# A nanobody against a bacterial ubiquitin-like domain

A proline, its side chain closed into a rigid ring, sits in a loop at one side of this site on a bacterial ubiquitin-like domain-containing protein. The loop leads into a short strand, which lies beside an alanine-rich helix ending in a glycine-rich loop. Every statement about binding here comes from scoring predicted structures, so both contacts and outcomes are computed and none is measured.

Target sequence: MSAAARPFVTQLRARPGIVAVAGGSAARVTVRVELPDQWDTIACEVASDATVLALKQAALAAFGLGGAHAEDYLFKVHGTEVLAEQGSIAESGARDGTTFLLMYRRRRPVR

Starting nanobody: EVQLQASGGGLVQAGGSLRLSCAASGRTSSIYQSAWFRQAPGKEREFVTAINFVYIYESYTDSVKGRFTISRDNAKNTVYLEMNSLKPEDTAVYYCATVLSDKGRPYYEEDAYDYWGQGTQVTVSS

Numbering runs sequentially along each chain, without an antibody scheme. The nanobody's CDR2 loop follows the target strand from Ile18 to Ala22 and reaches the helix, while CDR3 meets the loops around target Pro16 and Gly66. Each variant carries one edit and is compared with the working design, the best so far, which is initially the starting nanobody.

## CDR3 and the target's loops

Isoleucine in place of Tyr107 is predicted to diminish binding greatly. The tyrosine hydrogen-bonds to the backbone of target Pro16 and rests against Val19 and Ala62, linking loop, strand and helix. With isoleucine, no reliable bound arrangement emerges. A shorter, branched side chain with no hydroxyl probably cannot span these surfaces, and tyrosine stays.

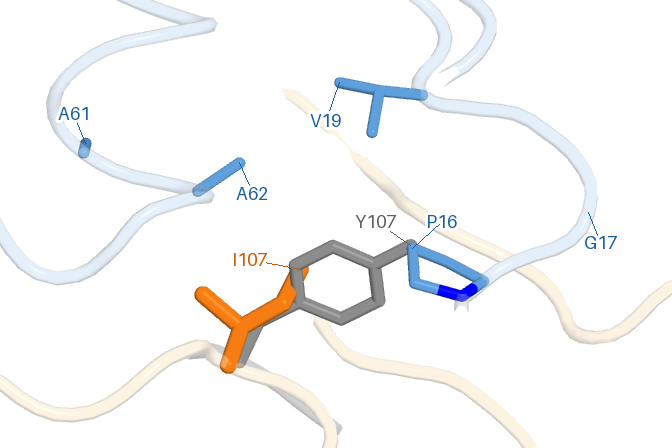
Isoleucine in place of Tyr107 near target Pro16, Val19 and Ala62, with the old side chain gray, the new one orange and target residues blue. Throughout, dashed lines are the polar contacts of just the one model drawn; the text counts only contacts that most of the models share.

Asparagine in place of Asp102 is expected to hurt. The aspartate lies against target Gly64 and Gly66 and hydrogen-bonds to the backbone of Gly66 and Gly67, whereas asparagine keeps only the bond to Gly66. Exposed backbone NH groups often cradle a carboxylate, and a neutral amide may suit this loop less well. Aspartate is retained.

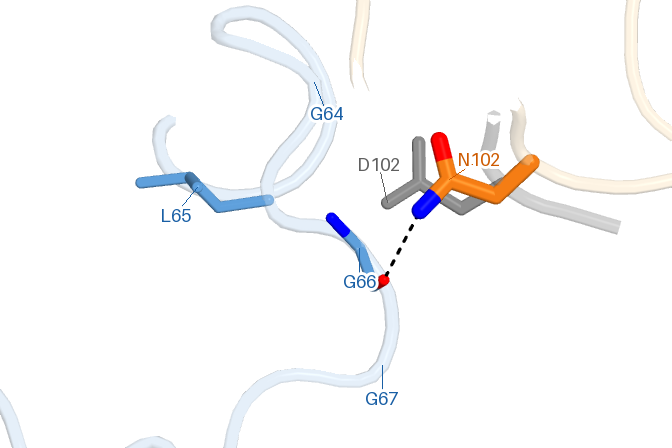
Asparagine in place of Asp102, beside the target loop from Gly64 to Gly67.

## CDR2 between strand and helix

With phenylalanine in place of Tyr57, the modelled interaction gets stronger. Both rings contact target Val19, Ala58, Ala61 and Ala62, and the nanobody's Ser59 gains a hydrogen bond to the backbone of target Gly17. The side chains around the ring are all nonpolar, so removing the hydroxyl plausibly avoids burying a polar group without a partner. Phe57 joins the working design.

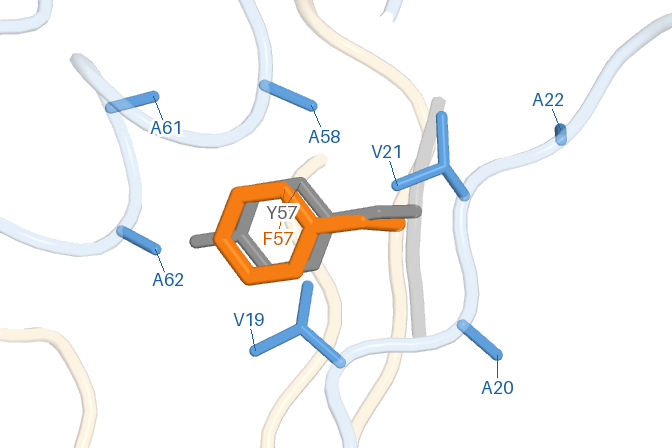
Phenylalanine in place of Tyr57, among target Val19, Ala58, Ala61 and Ala62.

Glutamate in place of Ser59 is predicted to be very harmful. Serine sits against target Val19 and hydrogen-bonds to the backbone of Gly17 and Ile18, but the variant yields no dependable complex. A longer, charged side chain is probably hard to fit so close to the target's main chain, and the edit is dropped.

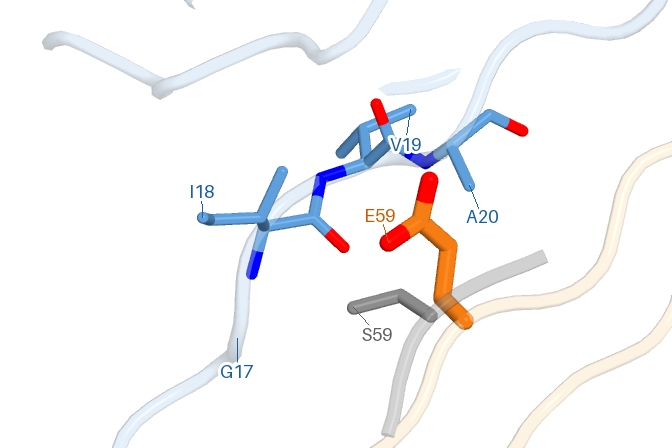
Glutamate in place of Ser59, laid onto the earlier design's pose beside target Gly17, Ile18 and Val19.

Lysine in place of Val54 is predicted to boost binding. Neither residue makes a lasting contact with the target, so the contacts do not explain the gain, although an indirect effect on the shape of CDR2 is possible. Lys54 is carried forward alongside Phe57.

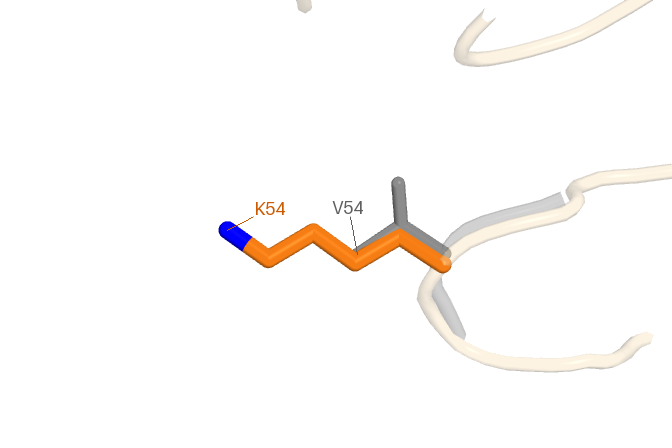
Lysine in place of Val54, with no target residue near enough to be drawn.

## The periphery and the strand edge

Proline in place of Glu110 is predicted to be harmless, though it brings no clear gain. This CDR3 position has no consistent contact with the target in either form, which may be why it tolerates losing a charge and gaining a ring. The working design keeps glutamate.

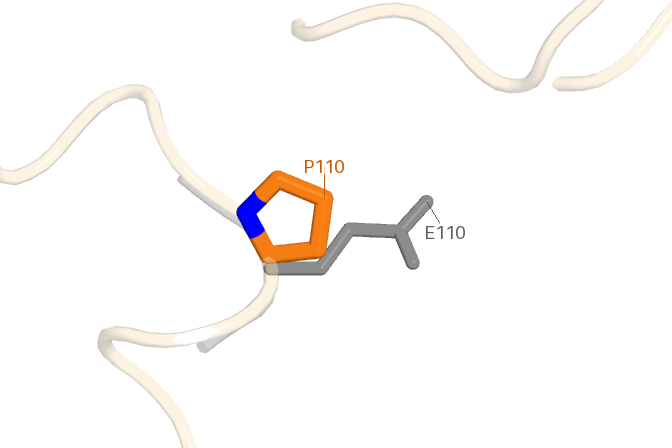
Proline in place of Glu110, with no target residue within drawing range.

Valine in place of Glu58 leaves the modelled interaction about the same. Both residues form a backbone-to-backbone hydrogen bond with target Ala20. Because that bond uses only main-chain atoms, quite different side chains can support it. Glu58 remains.

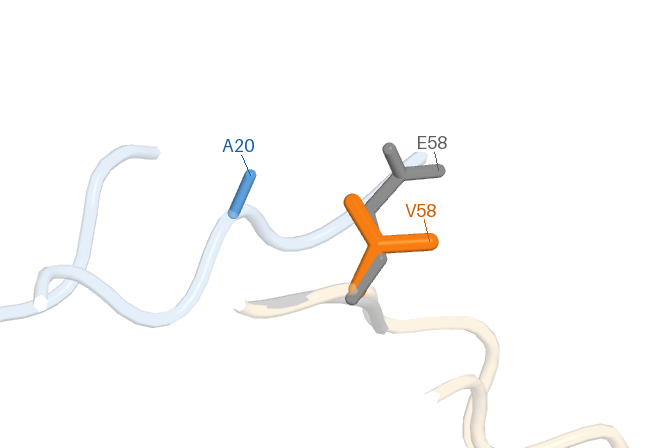
Valine in place of Glu58, next to target Ala20.

## The helix face and its surroundings

Tyrosine in place of Phe57, which restores the original residue with Lys54 now present, is expected to hurt a great deal. The ring still meets target Val19, Ala58, Ala61 and Ala62. The same preference has now appeared in two backgrounds, supporting the inference that a hydroxyl is costly on this nonpolar patch. Phenylalanine stays.

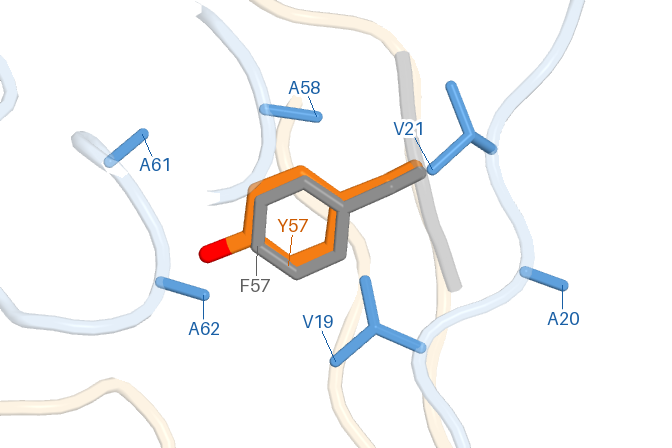
Tyrosine in place of Phe57, facing target Val19, Ala58, Ala61 and Ala62.

With threonine in place of Ser59, the modelled interaction gets weaker. Contact with target Val19 survives, but the hydrogen bond that serine makes in the working design, to the Ile18 backbone, is lost. A new contact between the nanobody's Lys65 and target Ile18 does not compensate. Threonine's extra methyl group may keep its hydroxyl from lining up, and serine is retained.

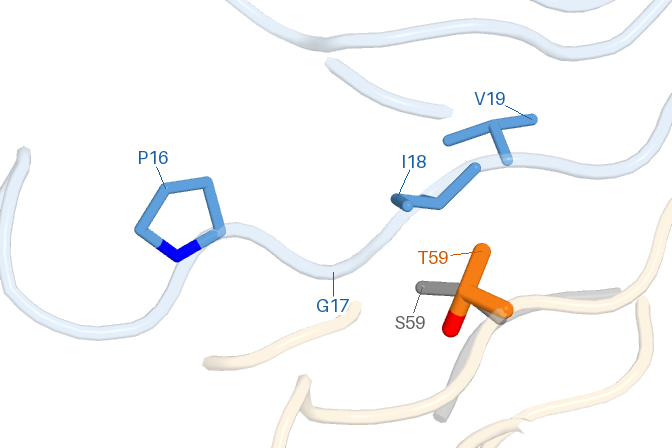
Threonine in place of Ser59, alongside target Gly17, Ile18 and Val19.

Histidine in place of Arg105 is expected to make little difference. Each only grazes target Phe63 and Gly64 at the end of the helix, so arginine's length and charge seem to contribute little here. The edit is not adopted.

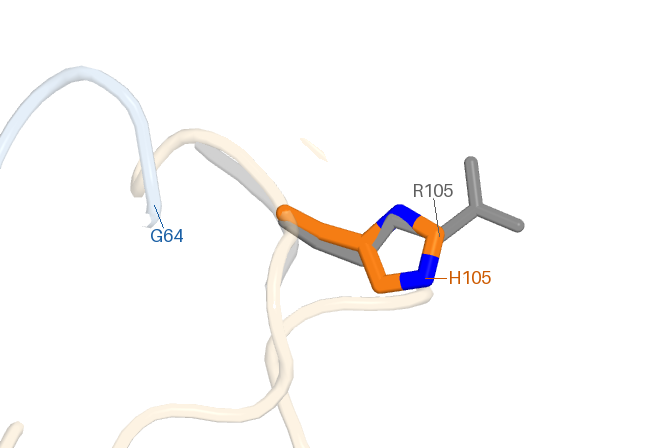
Histidine in place of Arg105, near target Gly64.

Methionine in place of Phe57 is predicted to diminish binding sharply. It reaches the same target residues, Val19, Ala58, Ala61 and Ala62, so the identity of the contacts does not explain the loss. A flat, rigid ring may cover these small side chains better than a flexible chain does. Taken with the tyrosine results, this suggests that the position needs both aromatic shape and a nonpolar tip, and Phe57 stays.

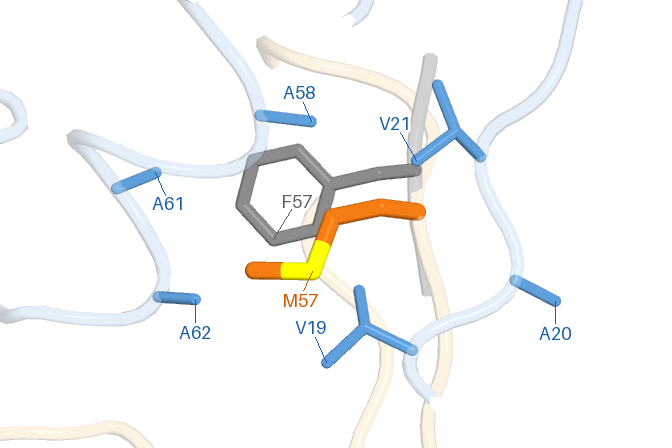
Methionine in place of Phe57, against target Val19, Ala58, Ala61 and Ala62.

## The flanking loops and the strand

Arginine in place of Tyr108 is predicted to be harmful. In the working design, the tyrosine lies against target Pro16. Arginine keeps that contact, touches Arg15 and forms a salt bridge with Asp40, but it also brings its positive charge close to that of Arg15. Repulsion, or the loss of an aromatic ring against the proline, may outweigh the salt bridge. Tyrosine is kept.

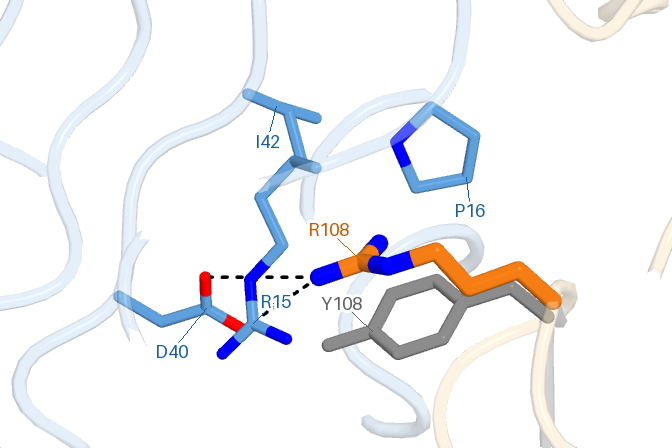
Arginine in place of Tyr108, near target Arg15, Pro16 and Asp40.

Threonine in place of Pro106 is expected to hurt. Both residues contact target Phe63, so no lost partner accounts for the result. Proline restricts the backbone and may help hold the neighbouring Tyr107 and Tyr108 in position, and it remains in the working design.

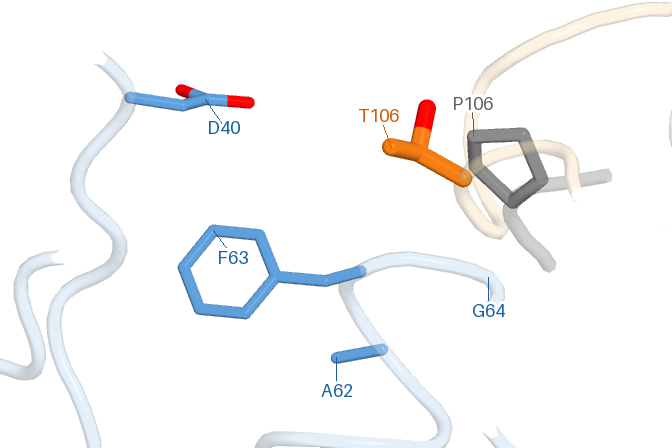
Threonine in place of Pro106, near target Phe63, Ala62 and Gly64.

When tryptophan is put in place of Ser59, the modelled interaction gets much weaker. Serine bonds to the backbone of target Ile18 and touches Val19, whereas the tryptophan variant settles into no credible binding position. Together with glutamate and threonine, this points to a tight space suited to a very small hydrogen-bonding side chain. Serine stays.

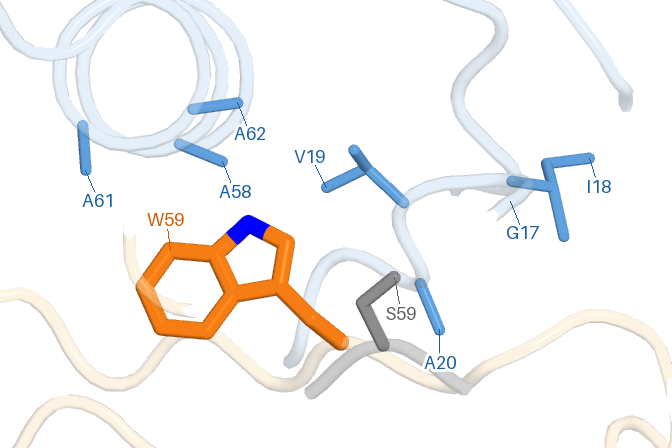
Tryptophan in place of Ser59, near target Gly17, Ile18, Val19 and Ala20.

Glutamate in place of Asp102 is predicted to be roughly neutral. Like aspartate in the working design, it lies against target Gly64 and Gly66 and hydrogen-bonds to the Gly66 backbone, and it also touches Gly67. Since asparagine is predicted to hurt, negative charge appears to matter more here than exact length. Without a clear gain, Asp102 is retained.

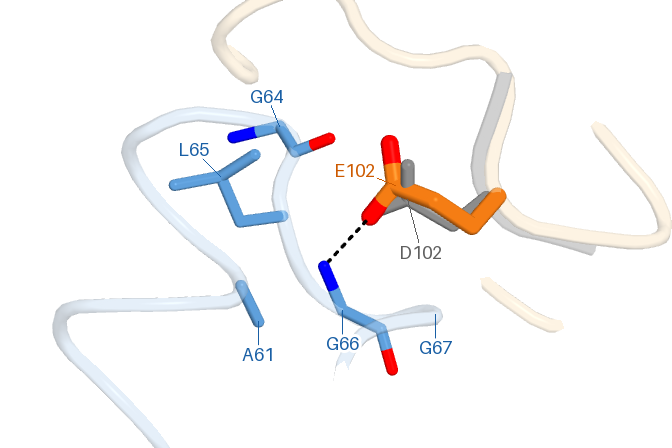
Glutamate in place of Asp102, beside target Gly64, Gly66 and Gly67.

Glycine in place of Ile56 is expected to help. The isoleucine rests on target Ala22 and forms a backbone-to-backbone hydrogen bond with it, and glycine keeps the bond while giving up the packing. Losing a contact does not itself explain a gain, but glycine's conformational freedom may let CDR2 settle more easily along the strand. Gly56 enters the working design.

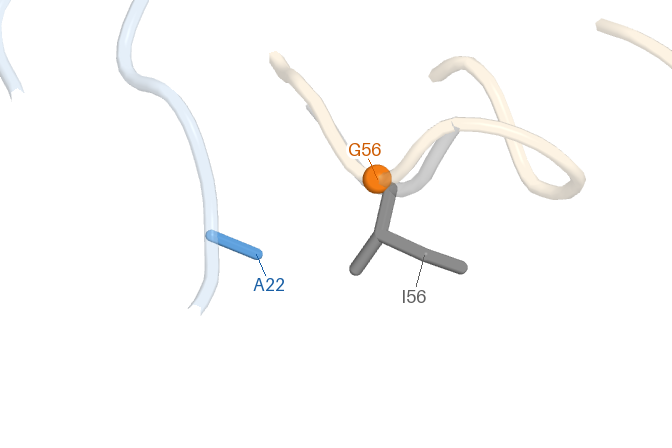
Glycine in place of Ile56, next to target Ala22.

## The interface as a whole

The best design combines Lys54, Gly56 and Phe57, all in CDR2. Its interface is modelled with confidence, and it is predicted to bind far better than the starting nanobody.

Final nanobody: EVQLQASGGGLVQAGGSLRLSCAASGRTSSIYQSAWFRQAPGKEREFVTAINFKYGFESYTDSVKGRFTISRDNAKNTVYLEMNSLKPEDTAVYYCATVLSDKGRPYYEEDAYDYWGQGTQVTVSS

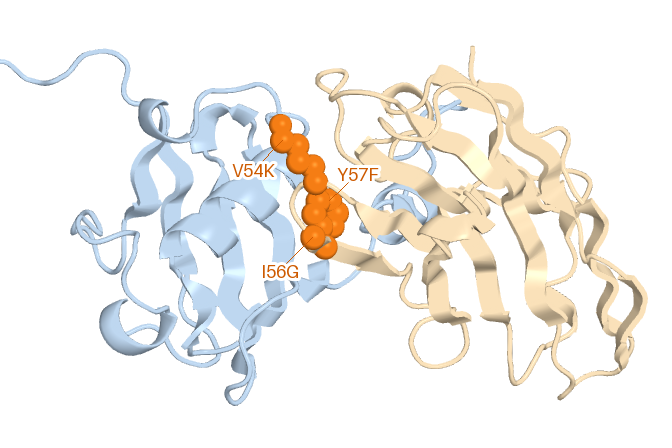
The final complex, with the target pale blue, the nanobody pale orange and the side chains that differ from the start as orange spheres.

The predictions favor a binder that pairs its backbone with the target's strand and covers the adjacent nonpolar patch. Nanobody positions 56 and 58 supply the main-chain bonds to target Ala22 and Ala20, with glycine preferred to isoleucine at 56 and either glutamate or valine serving at 58. Phenylalanine at 57 suits target Val19 and the helix alanines, and the small hydroxyl of Ser59 suits the Ile18 backbone. Lysine is preferred to valine at 54, for reasons the contacts leave open.

In CDR3, the predictions favor an acidic residue at 102 against the target's glycine-rich loop, proline at 106 against Phe63, and tyrosines at 107 and 108 around Pro16. In the final model, Tyr107 also contacts target Val19 and Ala62, with a main-chain bond to the latter, and Tyr108 hydrogen-bonds to Asp40. The nanobody's Phe47 touches target Pro16 and its Tyr55 meets Gln57, Ala61 and Gly66, though neither is tested by an edit. Positions 105 and 110 tolerate the replacements tried.

The modelled outcomes argue against a hydroxyl or a flexible chain at 57, anything larger than serine at 59, a neutral amide at 102, threonine at 106, a short aliphatic side chain at 107, and a positive charge at 108 beside target Arg15.